Side-chain variation in a nanobody designed against dodecin

The target was the bacterial flavoprotein dodecin, with the sequence: MSDHVYKVVELVGSSPVSTDEAIRNAIVRASGTLRNLRWFEVVETRGHIEDGKVHHFQVTLKVGFTLD

The starting nanobody had the sequence: EVQLVESGGGLVQAGGSLRLFCAASGFTFSKSDFAWLRQAPGKRREWVAYISFAGLGFYADSVRDRFTISRDNAKNTVSLQMNSLKPEDTAIYFCAARRGSSFFFSFEYEAYDHWGQGTQVTVSS

All structures and changes in binding described here were predicted by computation, and none was measured.

The first trial combined two swaps in the binder, Leu56→Lys in CDR2 and Ser106→Tyr in CDR3. Leu56 had rested against the target's Asp20, while Ser106 had only grazed its Arg38 and Trp39. By the model, the variant was far less likely to bind than the starting design, which remained the incumbent, the best design so far. No reliable bound structure emerged. A charge at position 56 or a bulky ring at 106 might have been responsible, but this trial could not separate them.

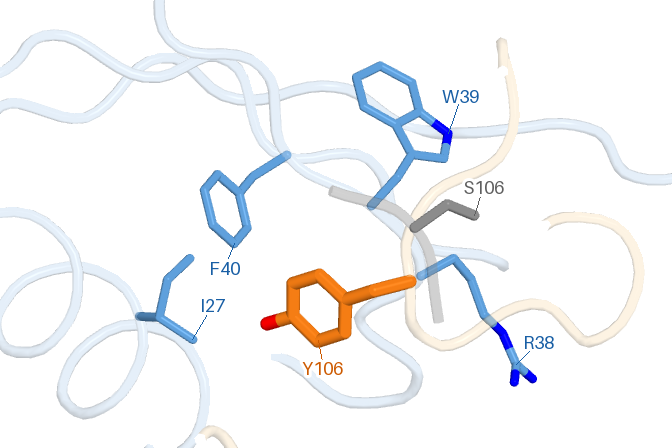
Ser106→Tyr laid onto the earlier design's pose, with the old side chain in gray, the new one in orange and the target's Ile27, Arg38, Trp39 and Phe40 in blue. In every panel, a dashed line is a polar contact in that particular model; the description keeps to bonds found in a majority of the models.

The second trial paired Ser106→Asp with Glu108→Leu, both in CDR3. Whereas the serine made little contact, Glu108 had formed hydrogen bonds to the target's His4 and Tyr6 and lain against Tyr6 and Arg38. The model judged binding much less likely and could not place the variant with confidence. Leucine cannot make the glutamate's hydrogen bonds, which offered one explanation, although the new charge at 106 may also have contributed.

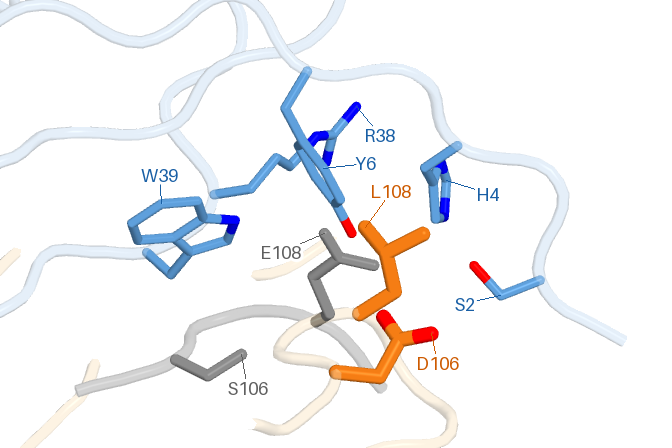
Glu108→Leu and Ser106→Asp superimposed on the earlier pose, with the target's Ser2, His4, Tyr6, Arg38 and Trp39.

In the third trial, Phe103→His and Phe107→Leu altered two aromatic residues of CDR3. Phe103 had shared a backbone hydrogen bond with the target's Val42. Phe107 had made a similar bond with Arg38 of the same target strand, and had also packed against Arg38 and Phe40. The predicted likelihood of binding fell sharply, and no dependable complex was obtained. Since both new residues retain the backbone groups needed for those bonds, altered side-chain packing or loop shape seemed the more probable cause.

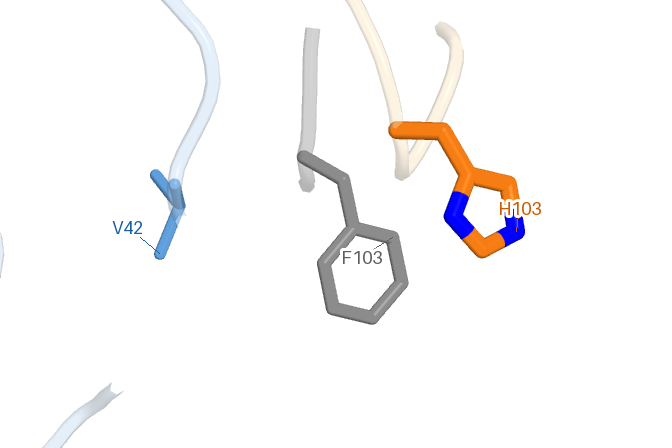
Phe103→His laid onto the earlier pose beside the target's Val42.

The fourth trial made the single swap Phe104→Trp, at a CDR3 residue that had lain against the target's Trp39 and Glu41. This variant was far less likely to bind, according to the model, and its contacts could not be assigned with confidence. Aromatic character alone was apparently insufficient, and the larger indole may not have fitted the space that the phenyl ring occupied.

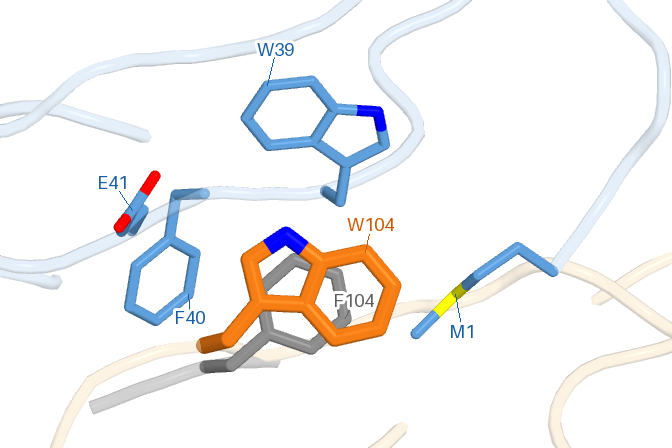
Phe104→Trp with the target's Met1, Trp39, Phe40 and Glu41.

The fifth trial tested Ser106→Tyr alone, replacing the serine that brushed the target's Arg38 and Trp39. The model again made binding far less likely and gave no trustworthy arrangement of the two proteins. The tyrosine was therefore enough to account for the first trial, leaving the effect of Leu56→Lys unknown. A residue with little contact may still have little room, and this one sat between two binder residues whose backbones were bonded to the target.

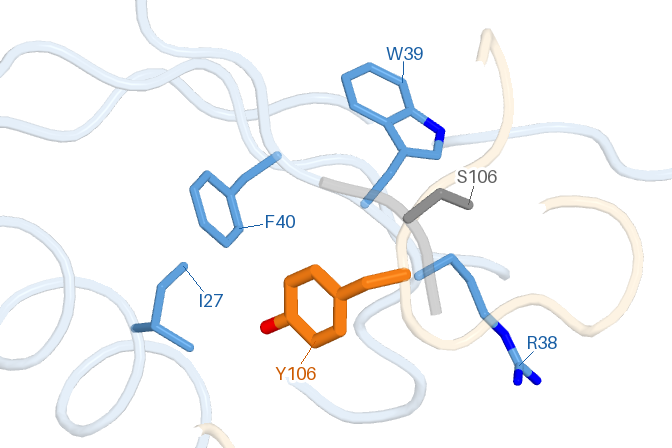
Ser106→Tyr overlaid on the earlier pose, near the target's Ile27, Arg38, Trp39 and Phe40.

The sixth trial introduced Glu110→Met in CDR3, where the glutamate had touched Ser2 near the target's amino terminus. Binding became much less likely in the prediction, with no well-defined complex. So modest a contact did not readily explain so large an effect.

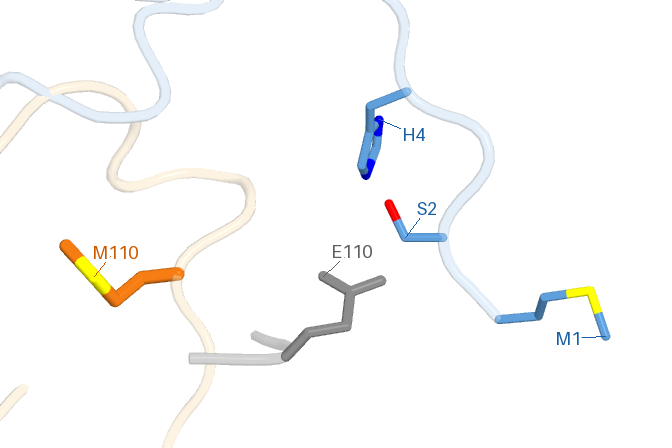
Glu110→Met placed on the earlier pose, with the target's Met1, Ser2 and His4.

Phe105→Leu and Ser106→Lys came together in the seventh trial. Phe105 had both packed against the target's Phe40 and shared a backbone hydrogen bond with it, while Ser106 lay at the fringe of Arg38 and Trp39. The model found the variant far less likely to bind and did not settle on a position for it. Leucine may have given up useful aromatic packing, or the long, positive lysine may have been unwelcome near the target's Arg38. Neither swap was tried alone.

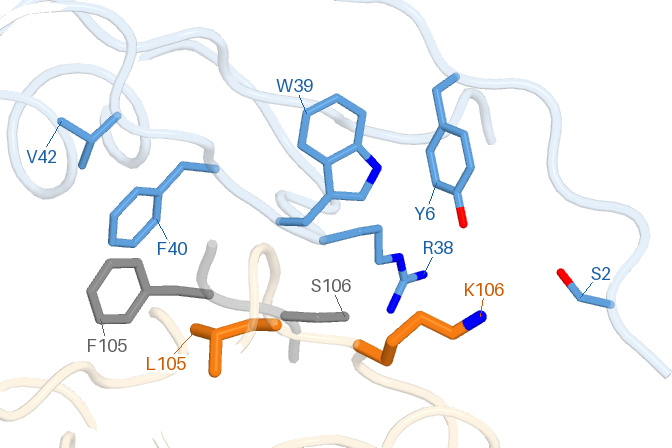
Phe105→Leu and Ser106→Lys laid onto the earlier pose, with target residues including Arg38, Trp39, Phe40 and Val42.

The eighth trial made the swap Phe58→Ser in CDR2. The phenylalanine had covered a hydrophobic patch formed by Ile23 and Ile27 of the target's helix and Phe40 of its strand. With serine there, the nanobody was predicted to be far less likely to bind. No reliable structure was available, but a small polar side chain would probably have left that patch poorly covered.

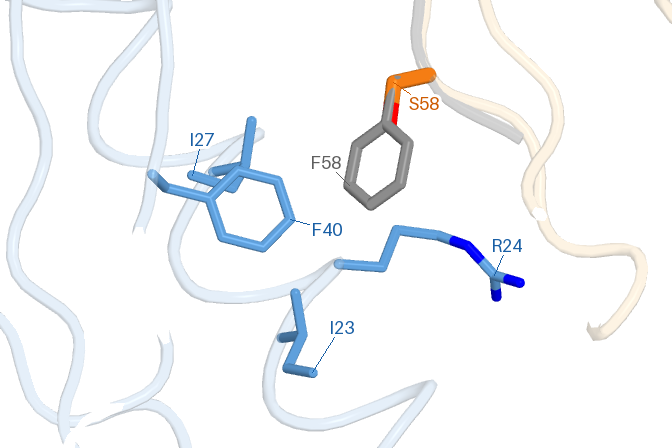
Phe58→Ser superimposed on the earlier pose, with the target's Ile23, Arg24, Ile27 and Phe40.

The ninth trial, Phe58→Leu, replaced the same ring over the target's Ile23, Ile27 and Phe40. By the model this variant was more likely to bind, and it became the incumbent. Leu58 lay against the target's Arg24 and Phe40. Nearby, the backbone of the binder's Gly57 gained a hydrogen bond to Arg24, and framework residue Arg64 came to rest on the target's Val28. Taken with the serine result, this suggested that the position needed a hydrophobic side chain, and that one smaller than phenylalanine let CDR2 sit better against the helix.

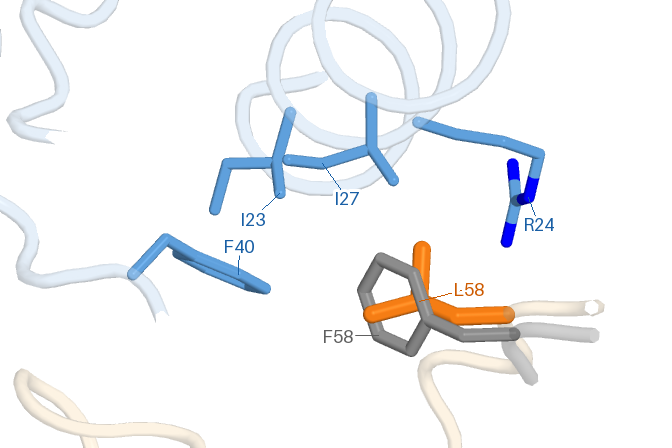
Phe58→Leu among the target's Ile23, Arg24, Ile27 and Phe40.

With Leu58 carried forward, the tenth trial made the swap Glu108→Asp. In the incumbent, Glu108 was hydrogen-bonded to the target's Tyr6 and packed against both Tyr6 and Arg38. The model rated the variant less likely to bind, and the swap was dropped. Asp108 kept the hydrogen bond and the contact with Arg38, even forming a salt bridge to it, but no longer packed against Tyr6. The longer reach of glutamate appeared to be worth more than the new ion pair.

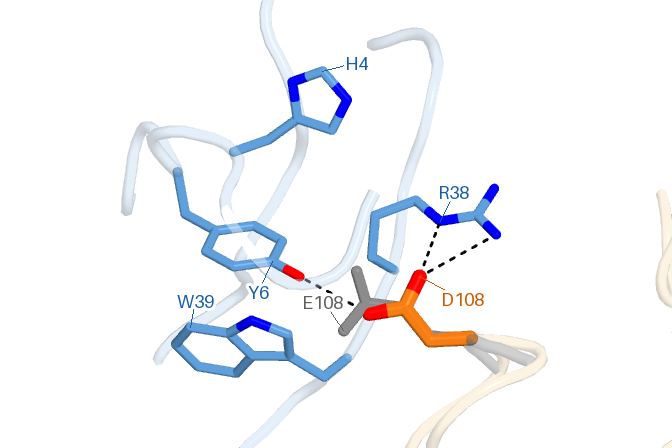
Glu108→Asp with the target's His4, Tyr6, Arg38 and Trp39.

The eleventh trial tested Phe107→Leu by itself, at the residue that bonded to the backbone of the target's Arg38 and leaned on Arg38 and Phe40. Binding was computed to be far less likely than for the incumbent, and the variant had no convincing placement. A flat ring can lie against both an arginine and another aromatic ring in a way that branched leucine probably could not reproduce. This swap might also have sufficed to explain the third trial.

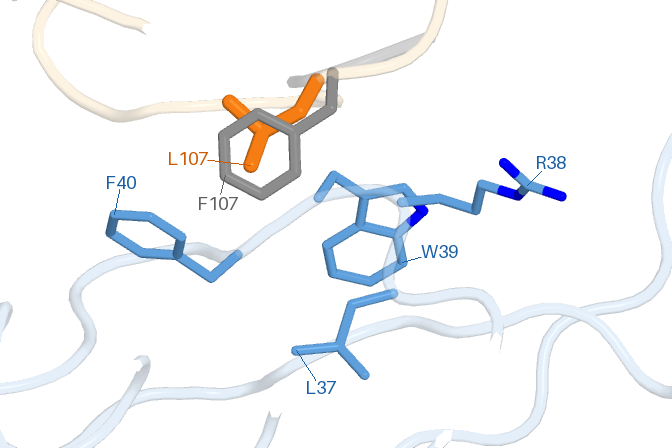
Phe107→Leu overlaid on the earlier pose, beside the target's Leu37, Arg38, Trp39 and Phe40.

In the twelfth trial, Leu56→Asn replaced a side chain that by then contacted Asp20, Ile23 and Arg24 of the target's helix. The resulting nanobody was much less likely to bind, by the model, and its bound structure was uncertain. Although two of those target residues are charged, their carbon atoms could form a nonpolar surface with Ile23, which would suit leucine better than a polar amide of similar size.

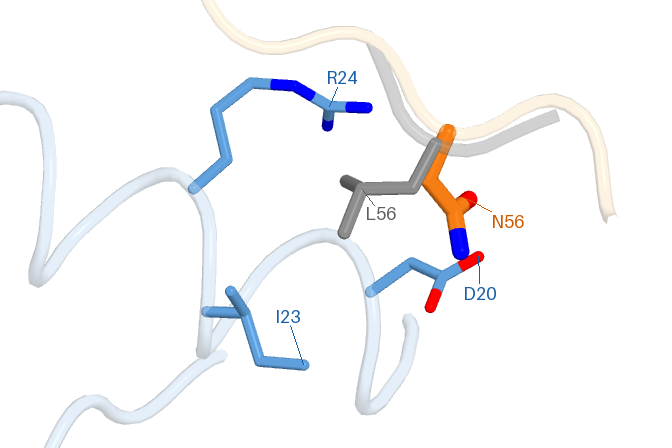
Leu56→Asn laid onto the earlier pose, with the target's Asp20, Ile23 and Arg24.

The thirteenth trial made the swap Glu108→Trp, at the glutamate that bonded to the target's Tyr6 and lay against Tyr6 and Arg38. The modelled chance of binding dropped steeply, and no credible complex was found. Tryptophan removed the carboxylate and added considerable bulk, either of which could have mattered. Of the residues tried here, glutamate seemed best to combine suitable length with the ability to accept hydrogen bonds.

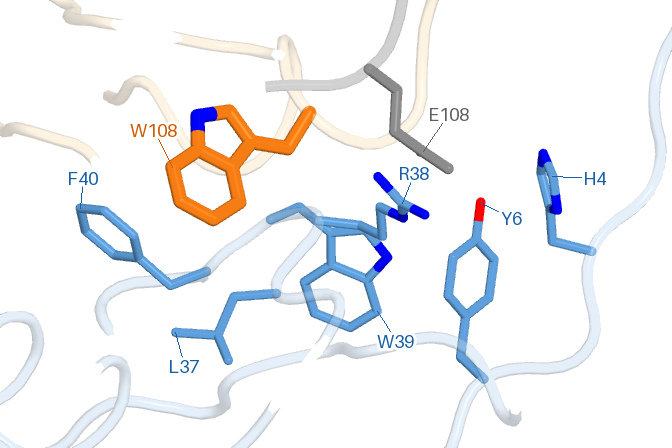
Glu108→Trp placed on the earlier pose, with target residues including His4, Tyr6, Arg38 and Trp39.

The fourteenth trial introduced Phe105→Arg, where the binder had engaged the target's Phe40 through both packing and a backbone hydrogen bond. The model considered this variant far less likely to bind and could not position it reliably. A charged, flexible side chain was presumably a poor partner for Phe40. Together with the less decisive seventh trial, the result pointed to a preference for a ring at 105.

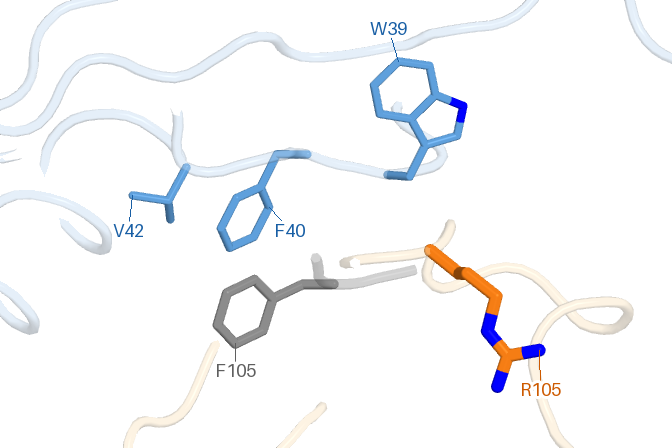
Phe105→Arg superimposed on the earlier pose, with the target's Trp39, Phe40 and Val42.

The fifteenth trial introduced Phe103→Arg, where the binder's contact had been a backbone hydrogen bond with the target's Val42. This variant was more likely to bind, by the model, and replaced the incumbent. Arg103 retained the backbone bond and added a side-chain hydrogen bond to the backbone of Val42, while the binder's Phe107 gained contact with the target's Leu37. Unlike the ring at 105, the ring at 103 had not packed on the target, so arginine probably added a polar contact at little cost.

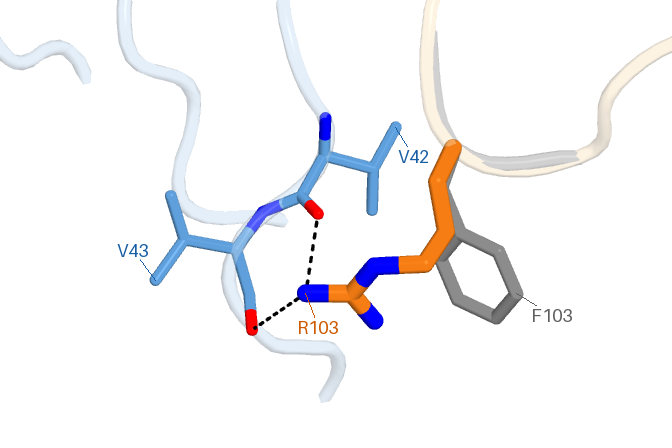
Phe103→Arg beside the target's Val42 and Val43.

The sixteenth trial added Gly57→Thr to the design carrying Leu58 and Arg103. In that design, this CDR2 glycine had only marginal contact with the target's Arg24. The model found the variant about as likely to bind as the incumbent, which was retained. Thr57 likewise only skimmed Arg24, and a hydrogen bond gained between the binder's Glu108 and the target's His4 brought no evident benefit. The position seemed to accommodate threonine without making use of it.

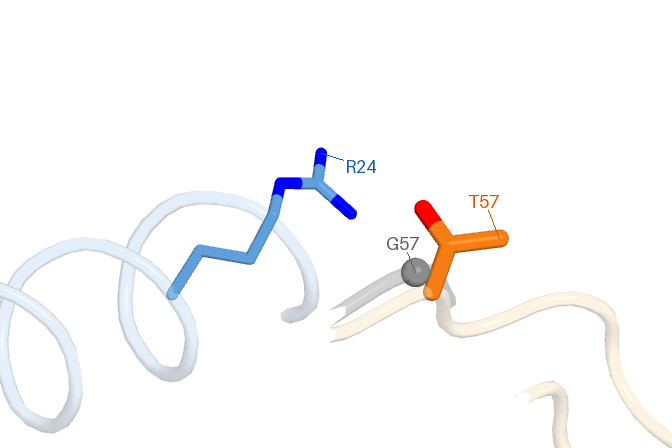
Gly57→Thr next to the target's Arg24.

The seventeenth trial combined Ala54→Lys in CDR2 with Tyr109→Glu in CDR3. Neither original residue had been in consistent contact with the target. The pair made binding more likely in the model, and both swaps were kept. Neither new residue made a steady contact either, so the contacts did not explain the gain, and it could not be assigned to one swap.

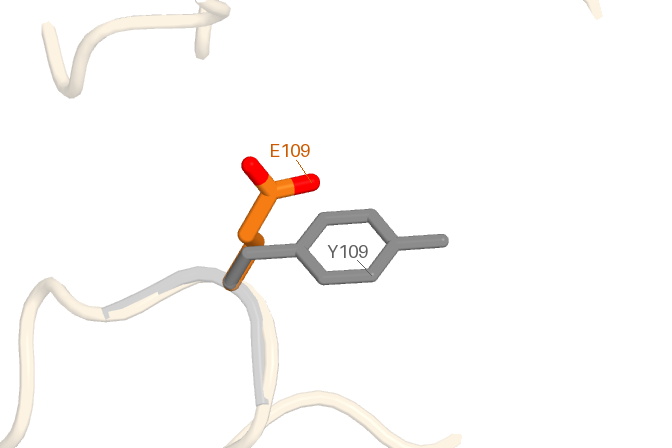
Tyr109→Glu, with no target residue close enough to be drawn.

The best design overall thus carried Ala54→Lys, Phe58→Leu, Phe103→Arg and Tyr109→Glu. By the model it was far more likely to bind than the starting nanobody, and its interface was predicted with confidence. Its sequence was: EVQLVESGGGLVQAGGSLRLFCAASGFTFSKSDFAWLRQAPGKRREWVAYISFKGLGLYADSVRDRFTISRDNAKNTVSLQMNSLKPEDTAIYFCAARRGSSRFFSFEEEAYDHWGQGTQVTVSS

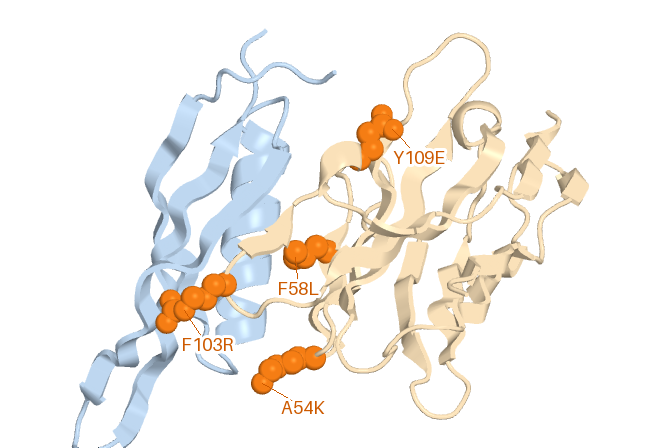
The whole final complex, with the target in pale blue, the binder in pale orange and the side chains that differ from the start as orange spheres.

The predictions favored a binder whose CDR3 ran along the target's strand, with backbone hydrogen bonds from binder positions 103, 105 and 107 to Val42, Phe40 and Arg38, respectively. They favored phenylalanine at 104 against the target's Trp39, at 105 against Phe40, and at 107 against Leu37, Arg38 and Phe40. Arginine suited position 103, where it could bond to the target's backbone, a small serine suited 106, and glutamate at 108 reached the target's Tyr6 and Arg38. On the helix, the preferred side chains were hydrophobic and of moderate size, with the binder's Leu56 on Asp20 and Ile23 and its Leu58 spanning Arg24, Ile27 and the strand's Phe40. The binder's Gly57 and Arg64 added contacts with the target's Arg24 and Val28.

The predictions disfavored polar replacements at binder positions 56 and 58, a larger ring at 104, bulk at 106, loss of the rings at 105 and 107, and a shorter or bulkier residue at 108. They also favored keeping Glu110 over methionine and including Lys54 and Glu109 together, for reasons the contacts did not reveal.